Interviewer: An aspartate sits amid the mostly hydrophobic strand residues of this site, on a bacterial DUF2007 domain-containing protein. The binder is a nanobody, numbered sequentially.

The target: MDNREVMLIDSIDKAKKDRLEKLLLKNNISYFERSKGDHGFFSKSSNRKYSIYVHIDSLERAKSILEEM

The starting nanobody: QVQLVESGGGLVQAGGSLKVSCAASGRSIDLKNMAWFRQAPGKEREFVSGIRHDGDTHYADSVKGRFTISRDNTKNTVSLQMDSLKPEDTAVYYCAALRWTPEDIRKPENVNYWGQGTQVTVSS

Predicted complex (target, then binder):
Amino acid sequence: MDNREVMLIDSIDKAKKDRLEKLLLKNNISYFERSKGDHGFFSKSSNRKYSIYVHIDSLERAKSILEEM
Amino acid sequence: QVQLVESGGGLVQAGGSLKVSCAASGRSIDLKNMAWFRQAPGKEREFVSGIRHDGDTHYADSVKGRFTISRDNTKNTVSLQMDSLKPEDTAVYYCAALRWTPEDIRKPENVNYWGQGTQVTVSS
């Protein structure tokens, strides 16, 4: 991640992540995800939390999408 | 657009309890960080309590241990339970929806939508 990418939202579950990413793609906004909660070989995916990042030039558009969800 | 309407304010004796509630409409609050601020006459609006979209809670030092914030995303509400009330808690209490994560939820300049407020008066 370069220093021009900023966090849009953190600590969302998979369902919210999938919904947000679908809207970002529909609006032609590139994004990057990170996940947390992977505790080795037997981590449950249902316990994963995700963060979504976008380029700073896309932040205002992405914020509008998030505010309308 | 999110519209915020507070309720539950009133007059209460020192040492008493009161619950204020905030009903949100227009959009779901399930991805929003929410907060309560208060403003006493002649004073600046100050942070009271906040609750992140993931459920993490934050409190001003002056209310910690006495106030409890909660959210119910299915009812689209945020509530503040206020126990052991003191006369210095007297203020108009405002519900606030923050602009976006990761904004600092304690800063009023990061609030996107304010409610109209509900008066809480604590008599000695």

How do they meet?

Designer: Every structure and outcome here is predicted, and none is measured. That aspartate, target Asp10, pairs with binder Arg52 and His53 in CDR2. CDR1 reaches target Lys16 and a helix end, while CDR3 lies across strand and helix.

Interviewer: The opening candidate carries Asp30Glu in CDR1, plus Arg99His, Thr101Pro and Pro102Leu in CDR3. What do the original residues touch?

Designer: In order, target Lys16, Glu67 (faintly), Ile9 and Met7. The candidate ranks better and becomes the incumbent. Glu30 forms salt bridges with target Lys16 and Arg19, His99 rests against Glu67, and Pro101 and Leu102 keep their predecessors' partners. Glutamate's longer reach may help, but no edit is isolated.

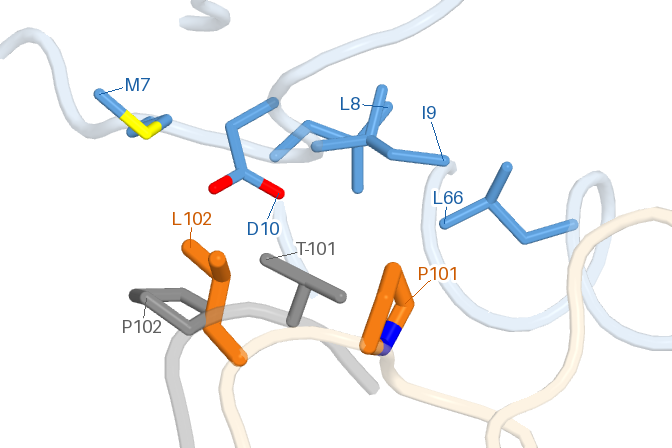
Thr101Pro and Pro102Leu near target Met7 and Ile9, with old side chains gray, new ones orange and target residues blue. These views use one predicted model apiece and draw its polar contacts as dashes; the description keeps to bonds found in a majority of the models.

Interviewer: What about His99Lys, where the histidine leans on target Glu67?

Designer: It ranks better and is carried forward. Lys99 only grazes Glu67, but binder Lys32 gains a salt bridge to it. Extra positive charge plausibly suits this acidic patch, though the starting arginine offered that too.

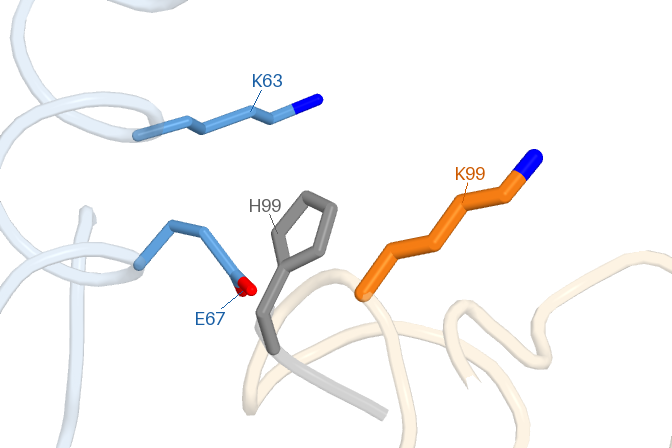
His99Lys beside target Lys63 and Glu67.

Interviewer: And Trp100Tyr with Leu102Pro?

Designer: Trp100 hydrogen-bonds to the target's Leu8 backbone and contacts Leu8, Leu59 and Lys63, while Leu102 spans Met7 to Asp10. The expectation is a stronger binder, so both edits join the incumbent. Tyr100 keeps that packing but bonds to the Met7 backbone, Pro102 covers Met7 and Leu8, and binder Tyr113 now meets Glu67. A smaller ring and a stiffer loop may fit better together.

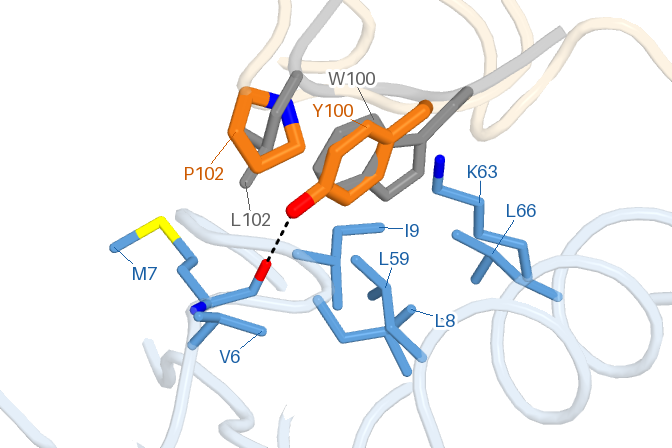
Trp100Tyr and Leu102Pro among target Met7, Leu8, Leu59 and Lys63.

Interviewer: How do Arg27Ile and Lys32Asp fare in CDR1?

Designer: Both original residues brush target Glu67, and Arg27 also skims Glu68. The candidate ranks far worse, with no reliable placement. Losing two positive charges and adding a negative one probably disfavors this acidic helix end.

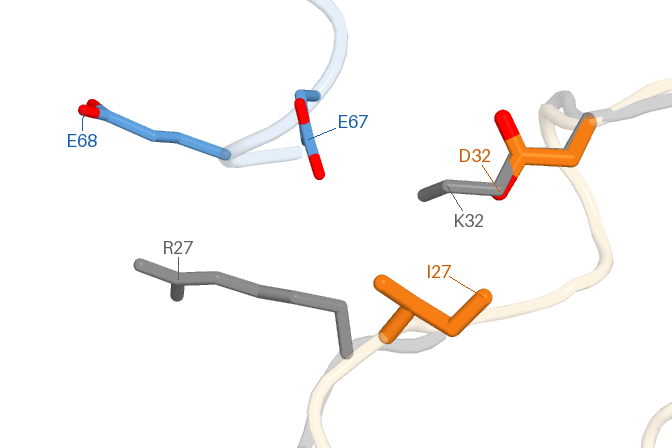
Arg27Ile and Lys32Asp near target Glu67 and Glu68, overlaid on the incumbent's pose.

Interviewer: Suppose the edit is Tyr100Val, at the ring lying against target Leu8, Leu59 and Lys63?

Designer: A much weaker binder is expected. Val100 contacts target Leu66 and Glu67 instead, and binder His53 loses a hydrogen bond to Asp10. New polar contacts with the helix don't compensate. Valine seems too short to span strand and helix.

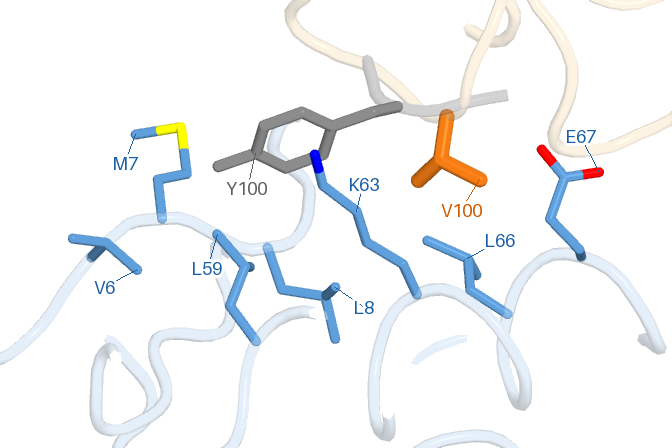
Tyr100Val with target Leu8, Leu59, Leu66 and Glu67.

Interviewer: What of Arg27Gly with Arg52Ser?

Designer: Arg27 lightly touches target Glu67 and Glu68, and Arg52 forms a salt bridge with Asp10. This ranks far below the incumbent and has no dependable pose. The missing bridge is a likely cause, though Gly27 may contribute.

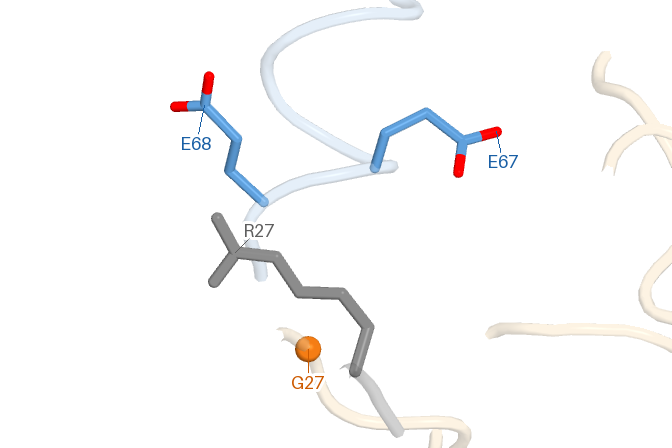
Arg27Gly near target Glu67 and Glu68.

Interviewer: Take Tyr100Lys and Tyr113Trp, both in CDR3.

Designer: Tyr100 links strand and helix, while Tyr113 lies against target Glu67 and hydrogen-bonds to it. The pair ranks far worse, and the docking is uncertain. Lysine would put a positive charge beside target Lys63, and tryptophan lacks tyrosine's hydroxyl. Either could matter.

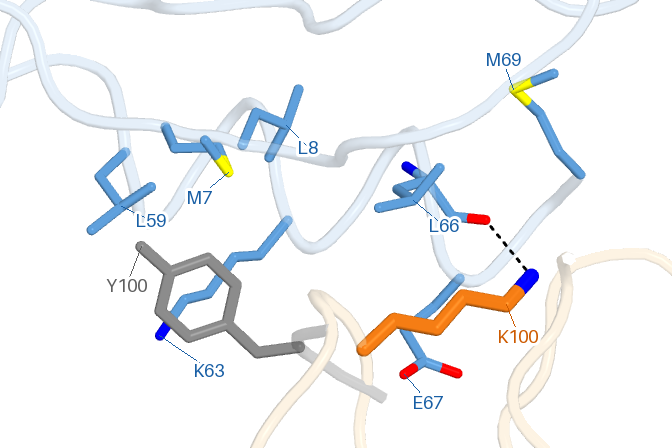
Tyr100Lys near target Leu8, Leu59 and Lys63.

Interviewer: And His58Tyr with Tyr100Trp?

Designer: His58, in CDR2, has no lasting target contact, while Tyr100 bonds to the target's Met7 backbone. The result is an expected weaker binder. Yet Trp100 keeps the packing and bonds to the backbones of both Met7 and Leu8, so the contacts don't explain the decline.

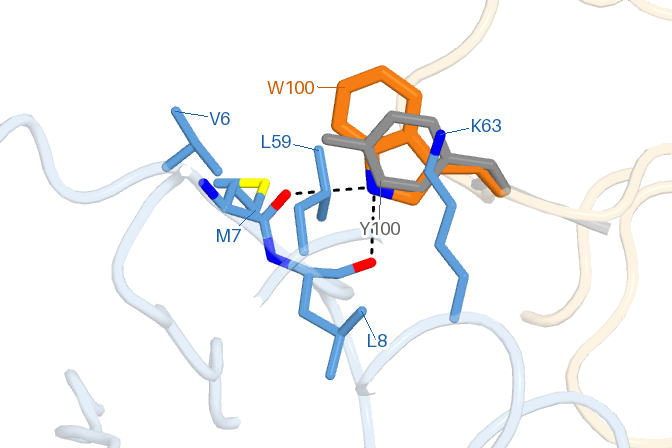
Tyr100Trp with target Met7, Leu8, Leu59 and Lys63.

Interviewer: What happens with Glu30Asp, Arg52Gln, Asp54Gly and Tyr113Ile together?

Designer: The original residues engage target Lys16, Asp10, Ser11 and Glu67, respectively. The ranking is far worse, and no convincing pose emerges. Several polar contacts are probably disturbed at once, so no single edit takes the blame.

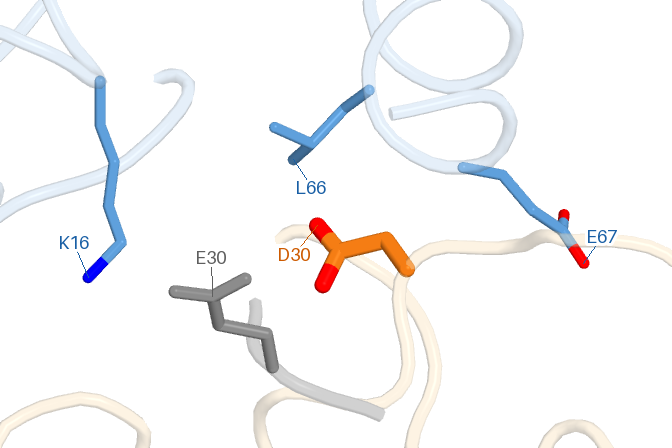
Glu30Asp with target Lys16, Leu66 and Glu67, superposed on the incumbent's pose.

Interviewer: How about Tyr100Ala, removing the ring from target Leu8, Leu59 and Lys63?

Designer: It is expected to bind much more weakly. Like valine, alanine shifts to target Leu66 and Glu67, and binder Pro102 leaves Met7 and Leu8. This suggests that the tyrosine also holds the neighboring loop in position.

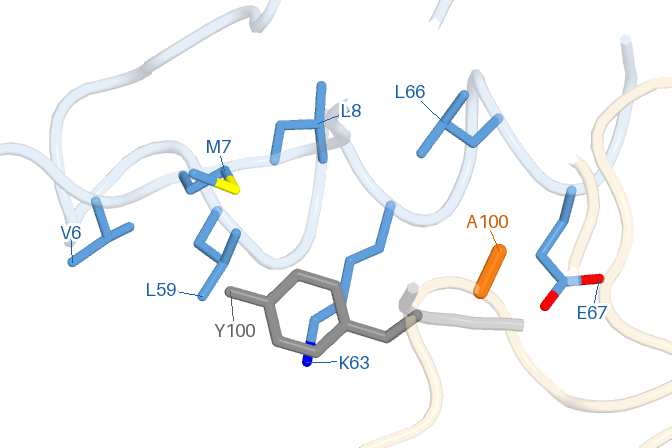
Tyr100Ala with target Met7, Leu8, Leu66 and Glu67.

Interviewer: Binder Asp54 hydrogen-bonds to target Ser11 but sits near Asp10, a like charge. What does Asp54Leu do?

Designer: It ranks far worse, with no trustworthy pose. Leucine removes the repulsion but its side chain cannot hydrogen-bond, so the polar contact apparently matters more.

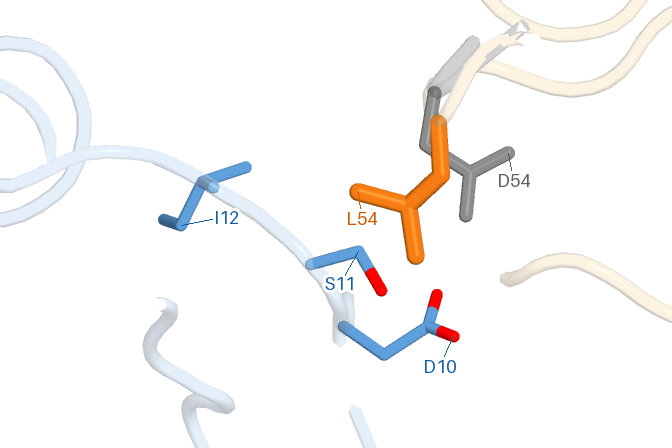
Asp54Leu beside target Asp10, Ser11 and Ile12, laid onto the incumbent's pose.

Interviewer: And Glu30Pro with Arg52Glu?

Designer: Glu30 and Arg52 form salt bridges with target Lys16 and Asp10. The prediction is a far weaker binder whose placement is unresolved. Neither bridge is possible now, and Glu52 would presumably repel Asp10.

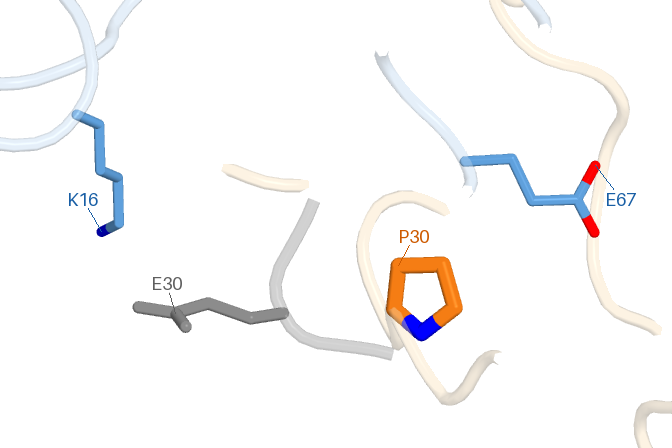
Glu30Pro with target Lys16 and Glu67, overlaid on the incumbent's pose.

Interviewer: Where do Tyr100Trp and Pro101Thr land?

Designer: Tyr100 bonds to the target's Met7 backbone, and Pro101 nestles against Ile9 and Leu66. The candidate lands far lower in the ranking. Trp100 still packs but makes no backbone bond, Thr101 touches only Ile9, and binder Tyr113 loses Glu67. Tryptophan costs less in the His58Tyr candidate, which hints that proline helps shape the loop.

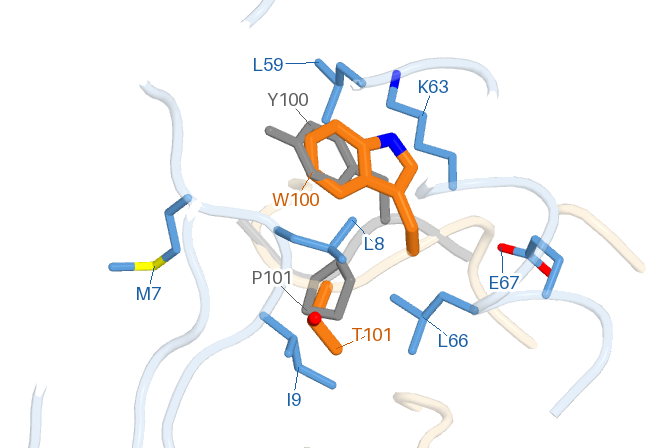
Tyr100Trp and Pro101Thr near target Leu8, Ile9 and Leu66.

Interviewer: What about His53Arg and Asp54Phe in CDR2?

Designer: His53 contacts target Ile9 and Ser11 and hydrogen-bonds to Asp10, including its backbone. Asp54 bonds to Ser11. Together the edits rank far worse, leaving the binding mode undefined. Two bulkier side chains may crowd this polar network.

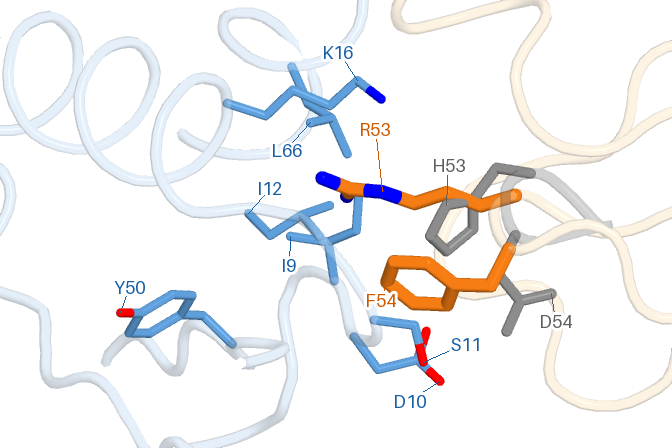
His53Arg and Asp54Phe by target Ile9, Asp10 and Ser11, superposed on the incumbent's pose.

Interviewer: And Arg52Val alone, at the salt bridge to target Asp10?

Designer: Expected binding is far weaker, and no pose is credible. This isolates position 52 and supports a need for the bridge, which serine, glutamine and glutamate cannot supply either.

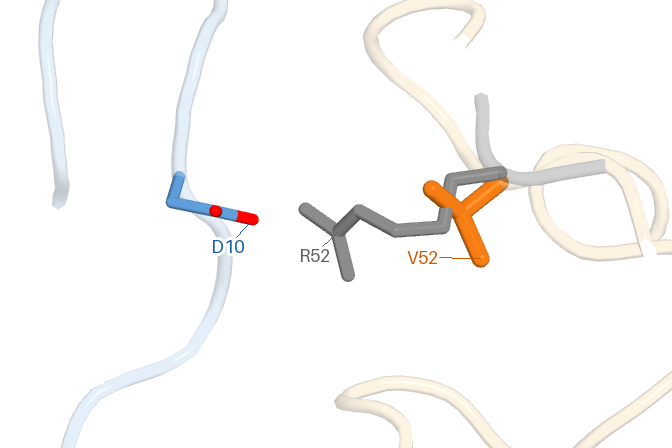
Arg52Val near target Asp10, laid onto the incumbent's pose.

Interviewer: Consider Glu30Asp, Lys99Leu, Pro101Val and Asn112Ser.

Designer: In the incumbent, Glu30 and Lys99 form salt bridges with target Lys16 and Glu67, Pro101 touches Ile9 and Leu66, and Asn112 has no steady partner. The set ranks far worse and finds no firm placement. Lost charge pairing and a looser CDR3 are both possible causes.

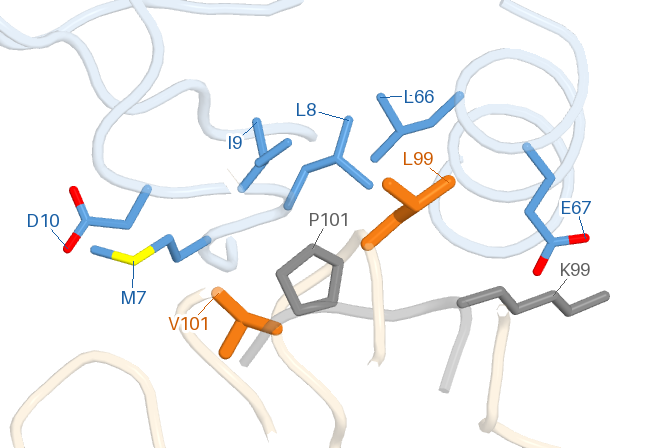
Pro101Val and Lys99Leu near target Ile9, Leu66 and Glu67.

Interviewer: What does Glu30Trp do, where the glutamate pairs with target Lys16?

Designer: It ranks worse. Trp30 lies against target Lys16, Arg19 and Met69, but the salt bridge goes, as does a hydrogen bond from binder His53 to Asp10. Broader packing seems not to replace charge pairing.

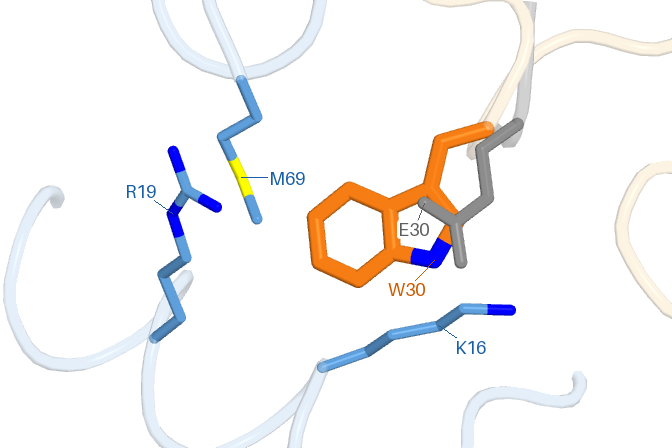
Glu30Trp with target Lys16, Arg19 and Met69.

Interviewer: Which design ranks best overall?

Designer: The third candidate, which ranks far better than the start and has a confidently predicted interface. It carries Asp30Glu, Arg99Lys, Trp100Tyr and Thr101Pro, with Pro102 restored.

Its sequence: QVQLVESGGGLVQAGGSLKVSCAASGRSIELKNMAWFRQAPGKEREFVSGIRHDGDTHYADSVKGRFTISRDNTKNTVSLQMDSLKPEDTAVYYCAALKYPPEDIRKPENVNYWGQGTQVTVSS

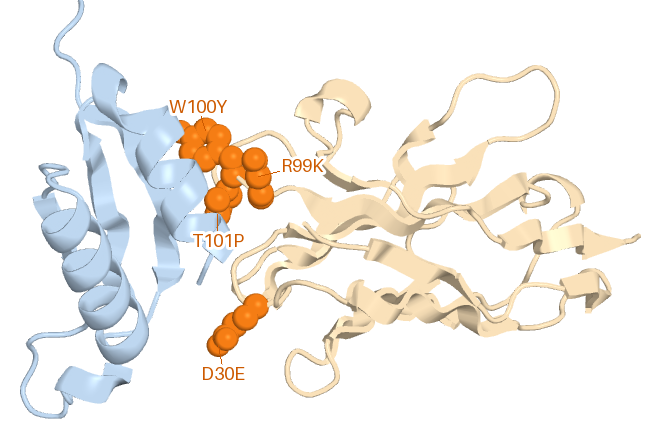
The final complex, with the target pale blue, the binder pale orange and side chains that differ from the start as orange spheres.

Interviewer: So what does this target want from a binder?

Designer: The predictions favor matched charges around a hydrophobic center. Binder Arg52 pairs with target Asp10, supported by His53 and by Asp54 on Ser11. Glu30 meets target Lys16, with binder Leu31 packing alongside, while Lys99 and Tyr113 engage Glu67.

In the center, they favor an aromatic ring at binder position 100, with tyrosine in the best design, reaching target Leu8, Leu59 and Lys63 and bonding to the strand backbone. Pro101 and Pro102 cover the adjacent hydrophobic residues, though neither is tested alone.

They disfavor small side chains at 100, losing the arginine at 52, and hydrophobic replacements at 30 or 54. On less direct evidence, they also disfavor stripping positive charge from near target Glu67 and Glu68.